# Fitting a nanobody to the GRAM domain of oxidation resistance protein 1

This site on the GRAM domain of human oxidation resistance protein 1 mixes two kinds of chemistry. Its strands carry greasy phenylalanines, leucines and methionines, with lysines and acidic residues close by. A binder has to cover nonpolar surface while leaving those charges either a partner or access to water.

Target sequence: EAFTEKFLKINCKYITSGKGTVSGVLLVTPNNIMFDPHKNDPLVQENGCEEYGIMCPMEEVMSAAMYK

Starting nanobody: EVQLVESGGGLVQPGGSLTLSCAASGFTFSPDIMAWYRQAPGKKRELVAGIFSGGRKKYMDSVKGRFTISRDNAKNSVYLQMNSLRAEDTAVYYCAAIVLDDDDAYLYWGQGTLVTVSS

Computed backbone of the complex, before any changes:
């Protein structure tokens, strides 16, 4: 039997070093955060998906803030 | 009904190898992310490796270079090739699937498969 957990999904943009932004989804679980870039984003199509995917253990997160 | 069934766990000596498999069924669409987590006794479940729907792979530093995640979309299966195993890799390994809909994200867990690395 699978256990199901619902968690927060946030549409956001990943700010790259000098290449612009990549649209995607930020996923926050109790154990880690993840960023899943949209497949249709121009930078993803140009440079490949591996460049912009993020998986980060929660204990490695340095800070979090929300900007208007 | 969604099911995730892990297999391939067992007892192995340090330096050995194992391949874990996870068969996923019951999903209307392929999961956006599939991942392997592990939980050693008395510890929190931790991410080991993940694979995005587009084939992107990410590994935690502790397993990078030793473990390889892969995905077979035709079989709705995900695999974890574990090489150069160490005693600290001993844990129950869980397959996880993440499904995104318009408003929410859902995390599904399998039942787990035990990996023991011991002399």
């Amino acid at each position: 039997e699978a256990f199901t957990e619902k968690f927060l999904k946030i549409n956001c943009k990943y700010i790259t070093s000098g290449k612009g932004t990549v649209s995607g989804v930020l996923l926050v679980t109790p154990n880690n955060i993840m960023f899943d870039p949209h497949k249709n984003d121009p930078l993803v199509q140009e440079n490949g998906c591996e460049e912009y995917g993020i998986m980060c253990p929660m204990e490695e997160v340095m800070s979090a803030a929300m900007y208007k | 009904e969604v099911q995730l069934v892990e297999s391939g766990g067992g007892l192995v000596q340090p330096g050995g190898s194992l391949t874990l498999s996870c068969a996923a069924s019951g999903f209307t669409f392929s999961p956006d992310i599939m991942a392997w987590y592990r939980q050693a006794p008395g510890k929190k479940r931790e991410l080991v490796a993940g694979i995005f729907s587009g084939g992107r792979k990410k590994y935690m530093d502790s397993v990078k270079g030793r473990f390889t995640i892969s995905r077979d979309n035709a079989k709705n299966s995900v695999y974890l090739q574990m090489n150069s195993l160490r005693a600290e890799d001993t844990a129950v390994y869980y397959c996880a699937a993440i499904v995104l809909d318009d408003d929410d994200a859902y995390l599904y867990w399998g039942q787990g498969t035990l990996v023991t690395v011991s002399s």

Residues are numbered sequentially along each chain, not by an antibody scheme. Every structure and binding effect described here is predicted by computation rather than measured. Each design is built on the current lead and compared with it. At first that is the starting nanobody, which has no reliable placement on the target.

## The CDR loops

The first design, S53G/D104S/Y106F, leaves predicted affinity about the same. In CDR3, S104 and F106 both rest against target K6, while G53 in CDR2 finds no lasting partner. These contacts bring no clear advantage, so the starting sequence stays the lead.

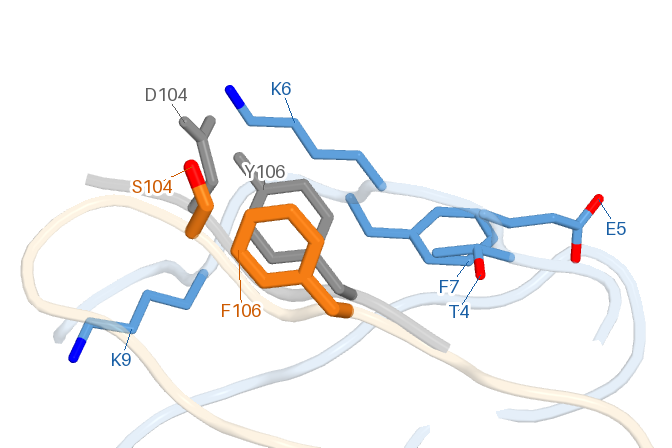
D104S and Y106F beside target K6, F7 and K9, with old side chains in gray, new ones in orange and target residues in blue. Only one of the repeated predictions is pictured each time, with dashes for its possible hydrogen bonds; the description keeps to bonds found in a majority of the models.

I33V/D104S is expected to hurt binding. It shortens a nonpolar CDR1 side chain and removes a CDR3 charge. Neither this design nor its parent settles on the target, so contacts cannot explain the result.

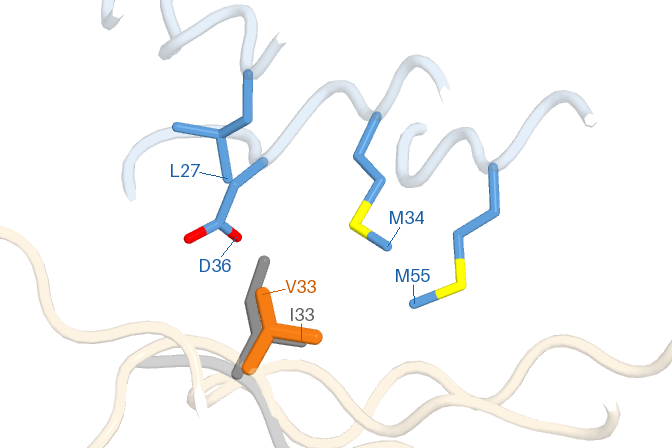
I33V with target L27, M34, D36 and M55.

With Y106T/L107D in CDR3, predicted affinity is lower, and the placement is still uncertain. Trading a ring and a leucine for small polar groups may remove surface that the loop could bury.

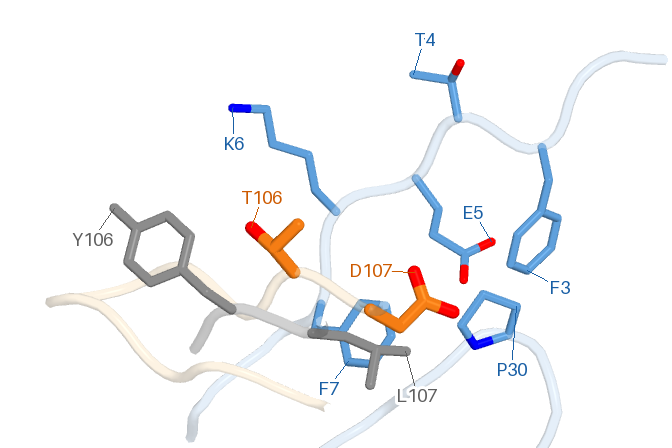
Y106T and L107D near target E5, K6 and F7.

F52K/R56Y, in CDR2, is computed to be unfavorable. An aromatic ring and a positive charge effectively change places, but no dependable binding arrangement emerges to show which swap matters.

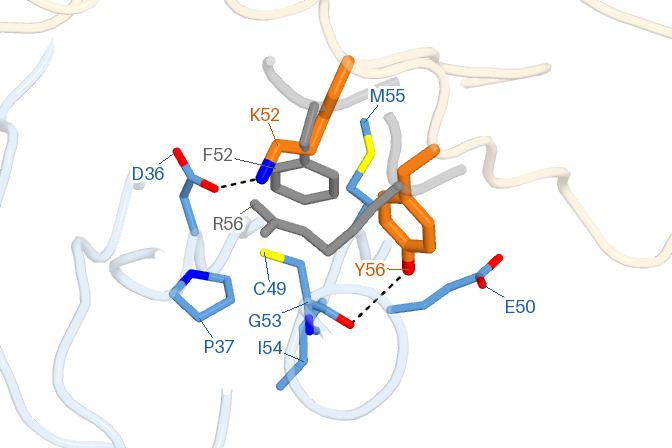
F52K and R56Y with target D36, C49, E50 and M55.

## CDR3 and the target's N-terminal strand

Y106I/L107Y is predicted to stabilize the complex and becomes the current lead. The nanobody now has a defined position. Its I106 lies against target K6, while Y107 forms a backbone hydrogen bond with the backbone of target E5 and contacts F7 and T29. Isoleucine generally suits an extended strand, and tyrosine offers a broader surface than leucine. Either property could help CDR3 line up with the target, and this design does not separate them.

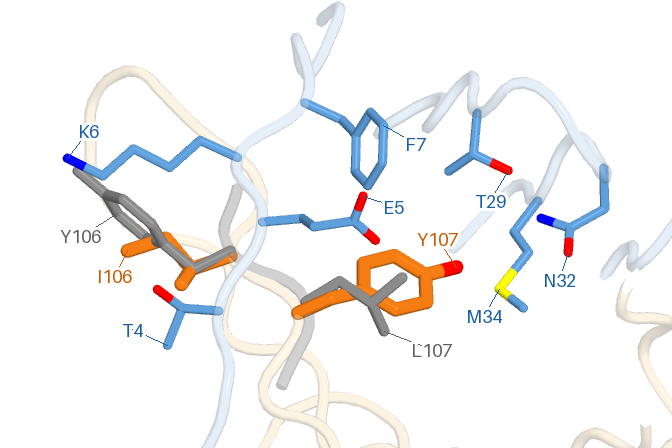
Y106I and L107Y alongside target E5, K6, F7 and T29.

D104S/I106Y/Y107L is predicted to be harmful. It restores the original residues at 106 and 107 and replaces an aspartate that only grazes target K6, F7 and K9. The defined placement disappears, consistent with the I106 and Y107 pair helping to anchor the loop.

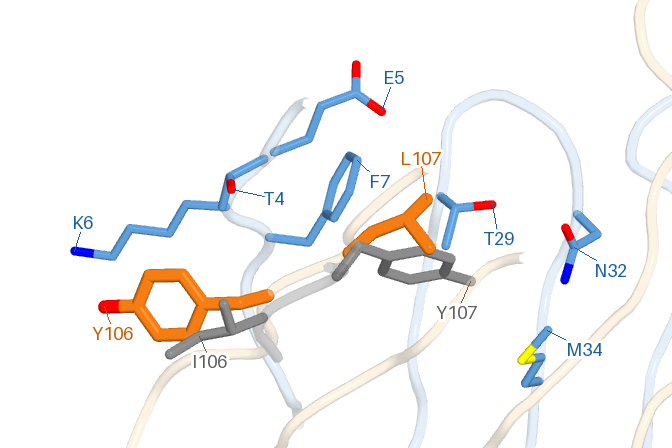
I106Y and Y107L with target K6, F7 and T29.

For D104S/I106Y/Y107A, predicted affinity is lower. Here the nanobody keeps a position, with S104 hydrogen bonding to target K6 and Y106 touching T4 and K6. A107 retains the backbone bond to target E5 and the contact with F7, but misses T29. The binder's V2 also loses its backbone bond to target A2. New contacts from the framework and CDR2 apparently do not compensate.

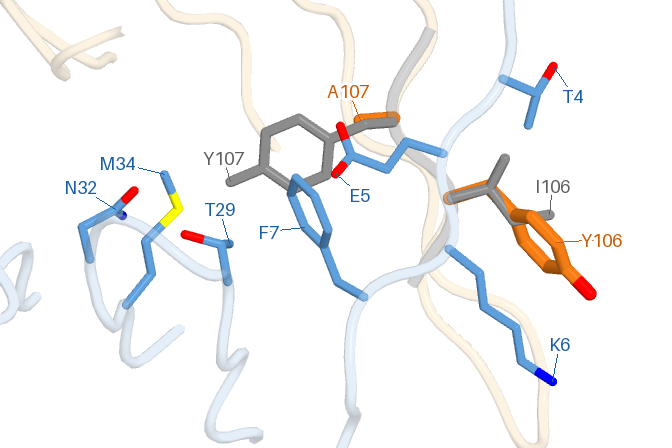
I106Y and Y107A next to target T4, K6, F7 and T29.

## CDR2 and CDR3 across the site

K57R/K58I/D101R is predicted to destabilize the complex severely. In the lead, K57 only brushes target E50, but its CDR2 neighbor K58 hydrogen bonds to the backbone of target G53 and lies against G53 and M55. In CDR3, D101 has a backbone hydrogen bond with target K9. The variant has no reliable placement. Isoleucine cannot donate a side-chain hydrogen bond, and an arginine near K9 may be repelled, so there are at least two plausible causes.

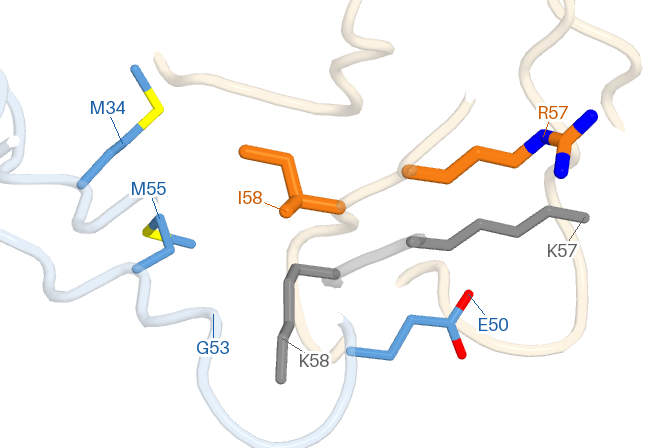
K57R and K58I near target E50, G53 and M55.

S53G/I106T/Y107D is computed to be strongly unfavorable. It removes the serine that hydrogen bonds to target K39, shrinks the side chain against K6, and puts a carboxylate where a ring meets F7 and T29. The nanobody again loses its defined position. Burying a charge beside phenylalanine is probably costly, though the other swaps may share the blame.

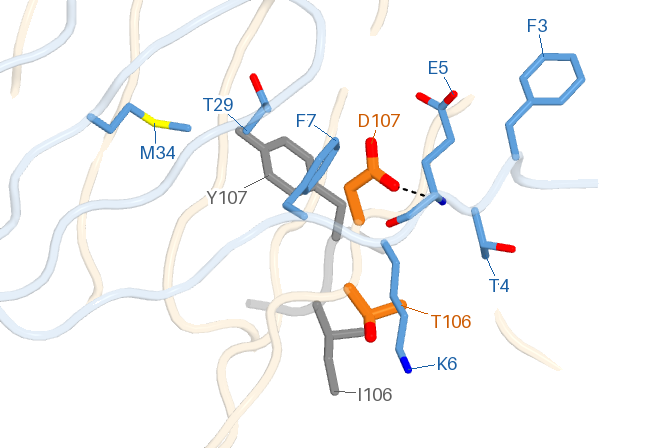
I106T and Y107D with target E5, K6, F7 and T29.

With the single CDR2 swap R56G, predicted affinity is much higher, and this design becomes the current lead. The arginine makes a salt bridge with target D36 and presses against P37, C49 and E50, whereas glycine hardly reaches C49 and E50. The gains appear elsewhere: binder F52 meets target F35, L47 meets N32, and I33 shifts from M34 to D36. A second salt bridge, from binder K44 to target E59, is lost.

A reasonable inference is that the bulky arginine keeps its neighbors from seating well, or that glycine lets the loop bend more comfortably. A residue can make attractive-looking contacts and still cost more than it contributes.

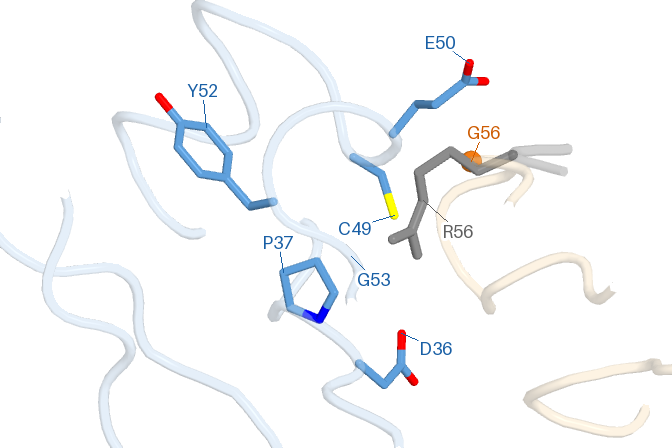
R56G beside target D36, P37, C49 and E50.

S53G/G54N/Y107L is expected to hurt. N54 makes fuller contact with target C49 than glycine does, but G53 gives up the hydrogen bond that serine now makes to target D36. L107 keeps its hold on target E5 and F7 while losing T29. Those losses may outweigh the added packing.

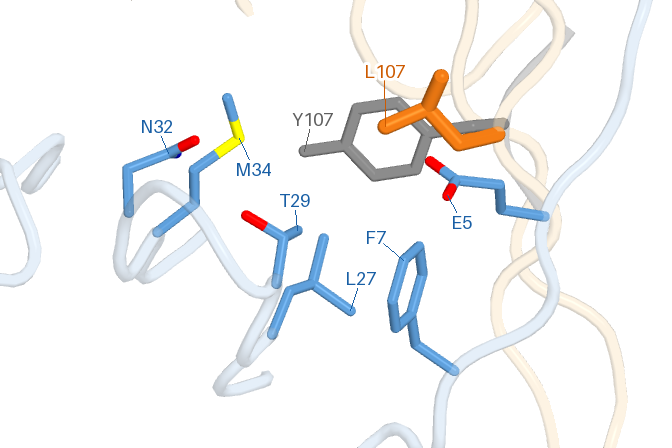
Y107L among target E5, F7, L27 and T29.

## Around the target's D36

F29S/L100Y/D104S is predicted to be slightly helpful, and all three swaps pass into the current lead. In CDR3, Y100 keeps leucine's contacts with target V25 and L27, extends to K9 and D36, and hydrogen bonds to D36, which binder S53 stops doing. Tyrosine suits such a boundary, with a ring for the nonpolar patch and a hydroxyl for its charged rim.

S104 sits more firmly against target K6 than the aspartate does, while position 29 in CDR1 has no persistent contact before or after. Y100 is a tempting explanation, but the small gain belongs to the three swaps together.

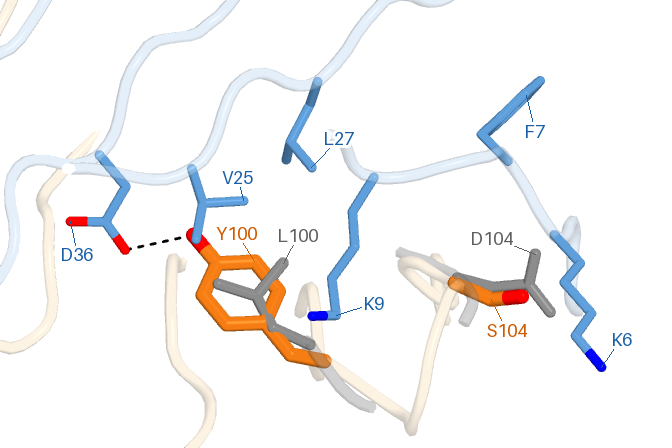
L100Y and D104S with target K6, K9, V25, L27 and D36.

G56R, which returns arginine to CDR2, is computed to be unfavorable. The salt bridge to target D36 returns, as does packing against P37, C49 and E50, and the arginine adds a hydrogen bond to the backbone of C49. Meanwhile binder F52 loses target C49, and K57 loses its backbone hydrogen bond with E50. Glycine thus comes out ahead in two backgrounds, supporting the idea that arginine competes with its neighbors for this surface.

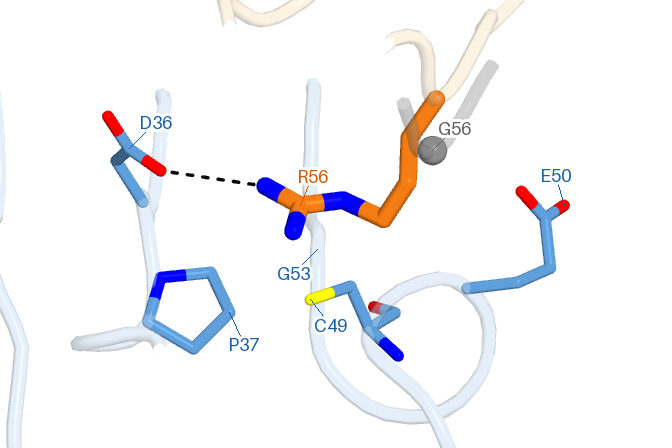
G56R near target D36, P37, C49 and E50.

## The patch at the target's F7 and T29

Y107L alone gives slightly lower predicted affinity. Leucine preserves the backbone bond to target E5 and the packing against F7, but does not reach T29. This isolates a modest preference for tyrosine, plausibly because its ring spans both F7 and T29. It also suggests that the bigger drops in earlier designs containing Y107L owe something to their other swaps or backgrounds.

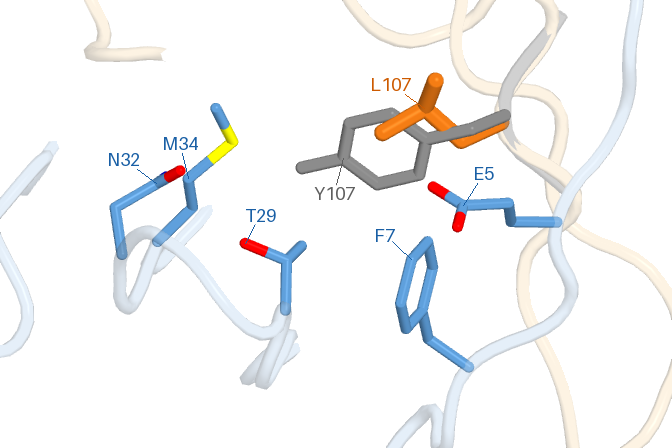
Y107L with target E5, F7 and T29.

K58Y/Y107A is predicted to destabilize the complex. A107 again falls short of target T29. In CDR2, Y58 lies against target M55 and P57 but lacks the lysine's hydrogen bonds to the backbone of E50 and G53. Lysine's flexible chain and charged tip are well suited to backbone carbonyls, so both swaps could contribute.

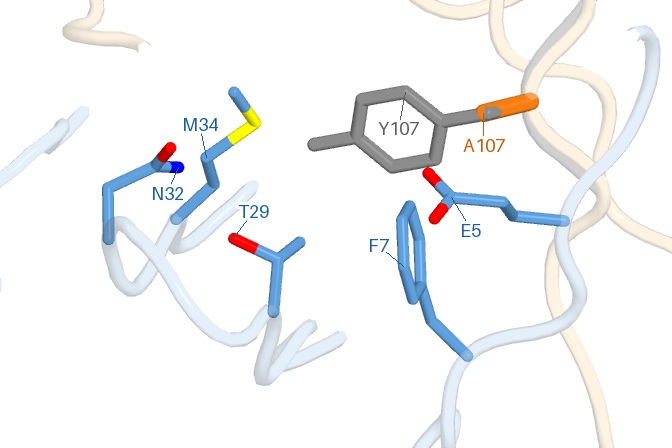
Y107A next to target E5, F7 and T29.

On its own, Y107N is predicted to be harmful. Like leucine, asparagine keeps the bond to target E5 and touches F7 without reaching T29, yet the penalty is clearer. A small polar amide is probably a poorer neighbor for phenylalanine than a hydrocarbon is. Since the backbone bond survives with leucine, alanine and asparagine, it cannot be what sets tyrosine apart.

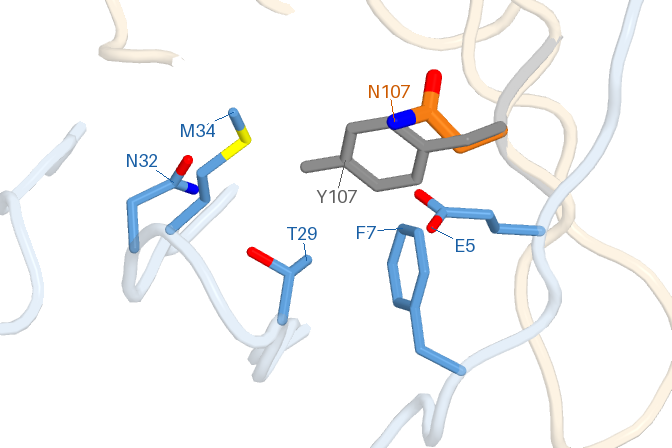
Y107N beside target E5, F7, T29 and N32.

## CDR1 and the CDR2 glycines

I33M/G54L/G55L is expected to hurt binding. M33 adds target L27 to the existing M34 contact, and L54 leans on target K39 and C49, which glycine only skims. L55 remains marginal, just brushing C49. However, binder F52 loses target F35 and C49, and L47 loses M34. As at position 56, extra bulk may displace useful neighbors, or the loop may need glycine's flexibility.

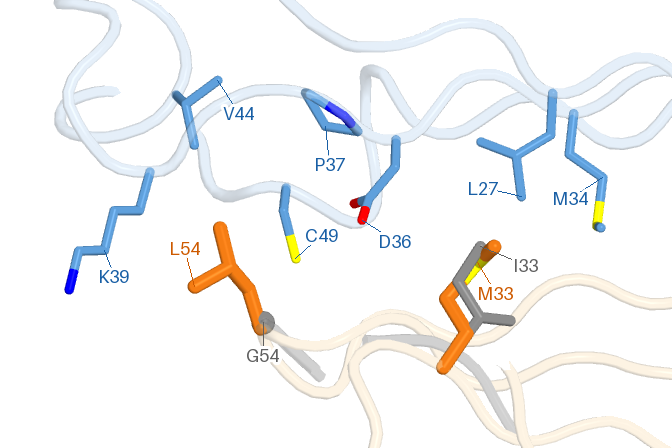
I33M and G54L with target L27, M34, K39 and C49.

## The whole interface

The best design overall is the lead carrying F29S/R56G/L100Y/D104S/Y106I/L107Y. Its predicted affinity is far higher than that of the starting nanobody, although confidence in the modelled interface is only moderate.

Its sequence: EVQLVESGGGLVQPGGSLTLSCAASGFTSSPDIMAWYRQAPGKKRELVAGIFSGGGKKYMDSVKGRFTISRDNAKNSVYLQMNSLRAEDTAVYYCAAIVYDDDSAIYYWGQGTLVTVSS

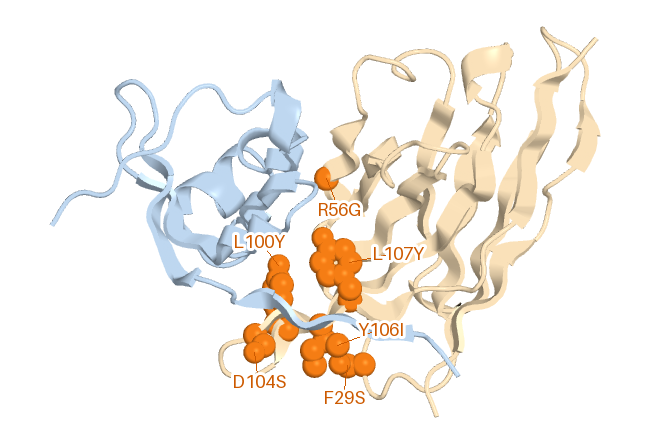
The final complex, with the target in pale blue, the binder in pale orange and side chains that differ from the start as orange spheres.

The predictions favor a binder that pairs its backbone with the target's N-terminal stretch. Binder D103, A105, Y107 and W109 bond to the main chain of target K9, F7, E5 and F3, respectively. Along this stretch, tyrosine is the preferred residue tried at 107, covering target F7 and T29, with leucine a little behind. Isoleucine at 106, serine at 104 and a tyrosine at 100 that links target V25 and L27 to D36 also fit, though each arrives only alongside other swaps.

Across the rest of the modelled site, nonpolar binder residues I33, L47, F52, M60 and I98 cover the surface around target M34 and M55, and K58 donates hydrogen bonds to the target backbone at E50 and G53. Glycine at 56 is clearly favored over arginine, despite the salt bridge it gives up.

The predictions argue against small polar side chains at 107. Less directly, since the evidence comes from combined swaps, they also discourage alanine or an acid there, replacing K58, and filling positions 54 and 55 with bulky residues. What they favor is aromatic packing beside the paired CDR3 backbone and a compact CDR2 that leaves room for F52 and K58.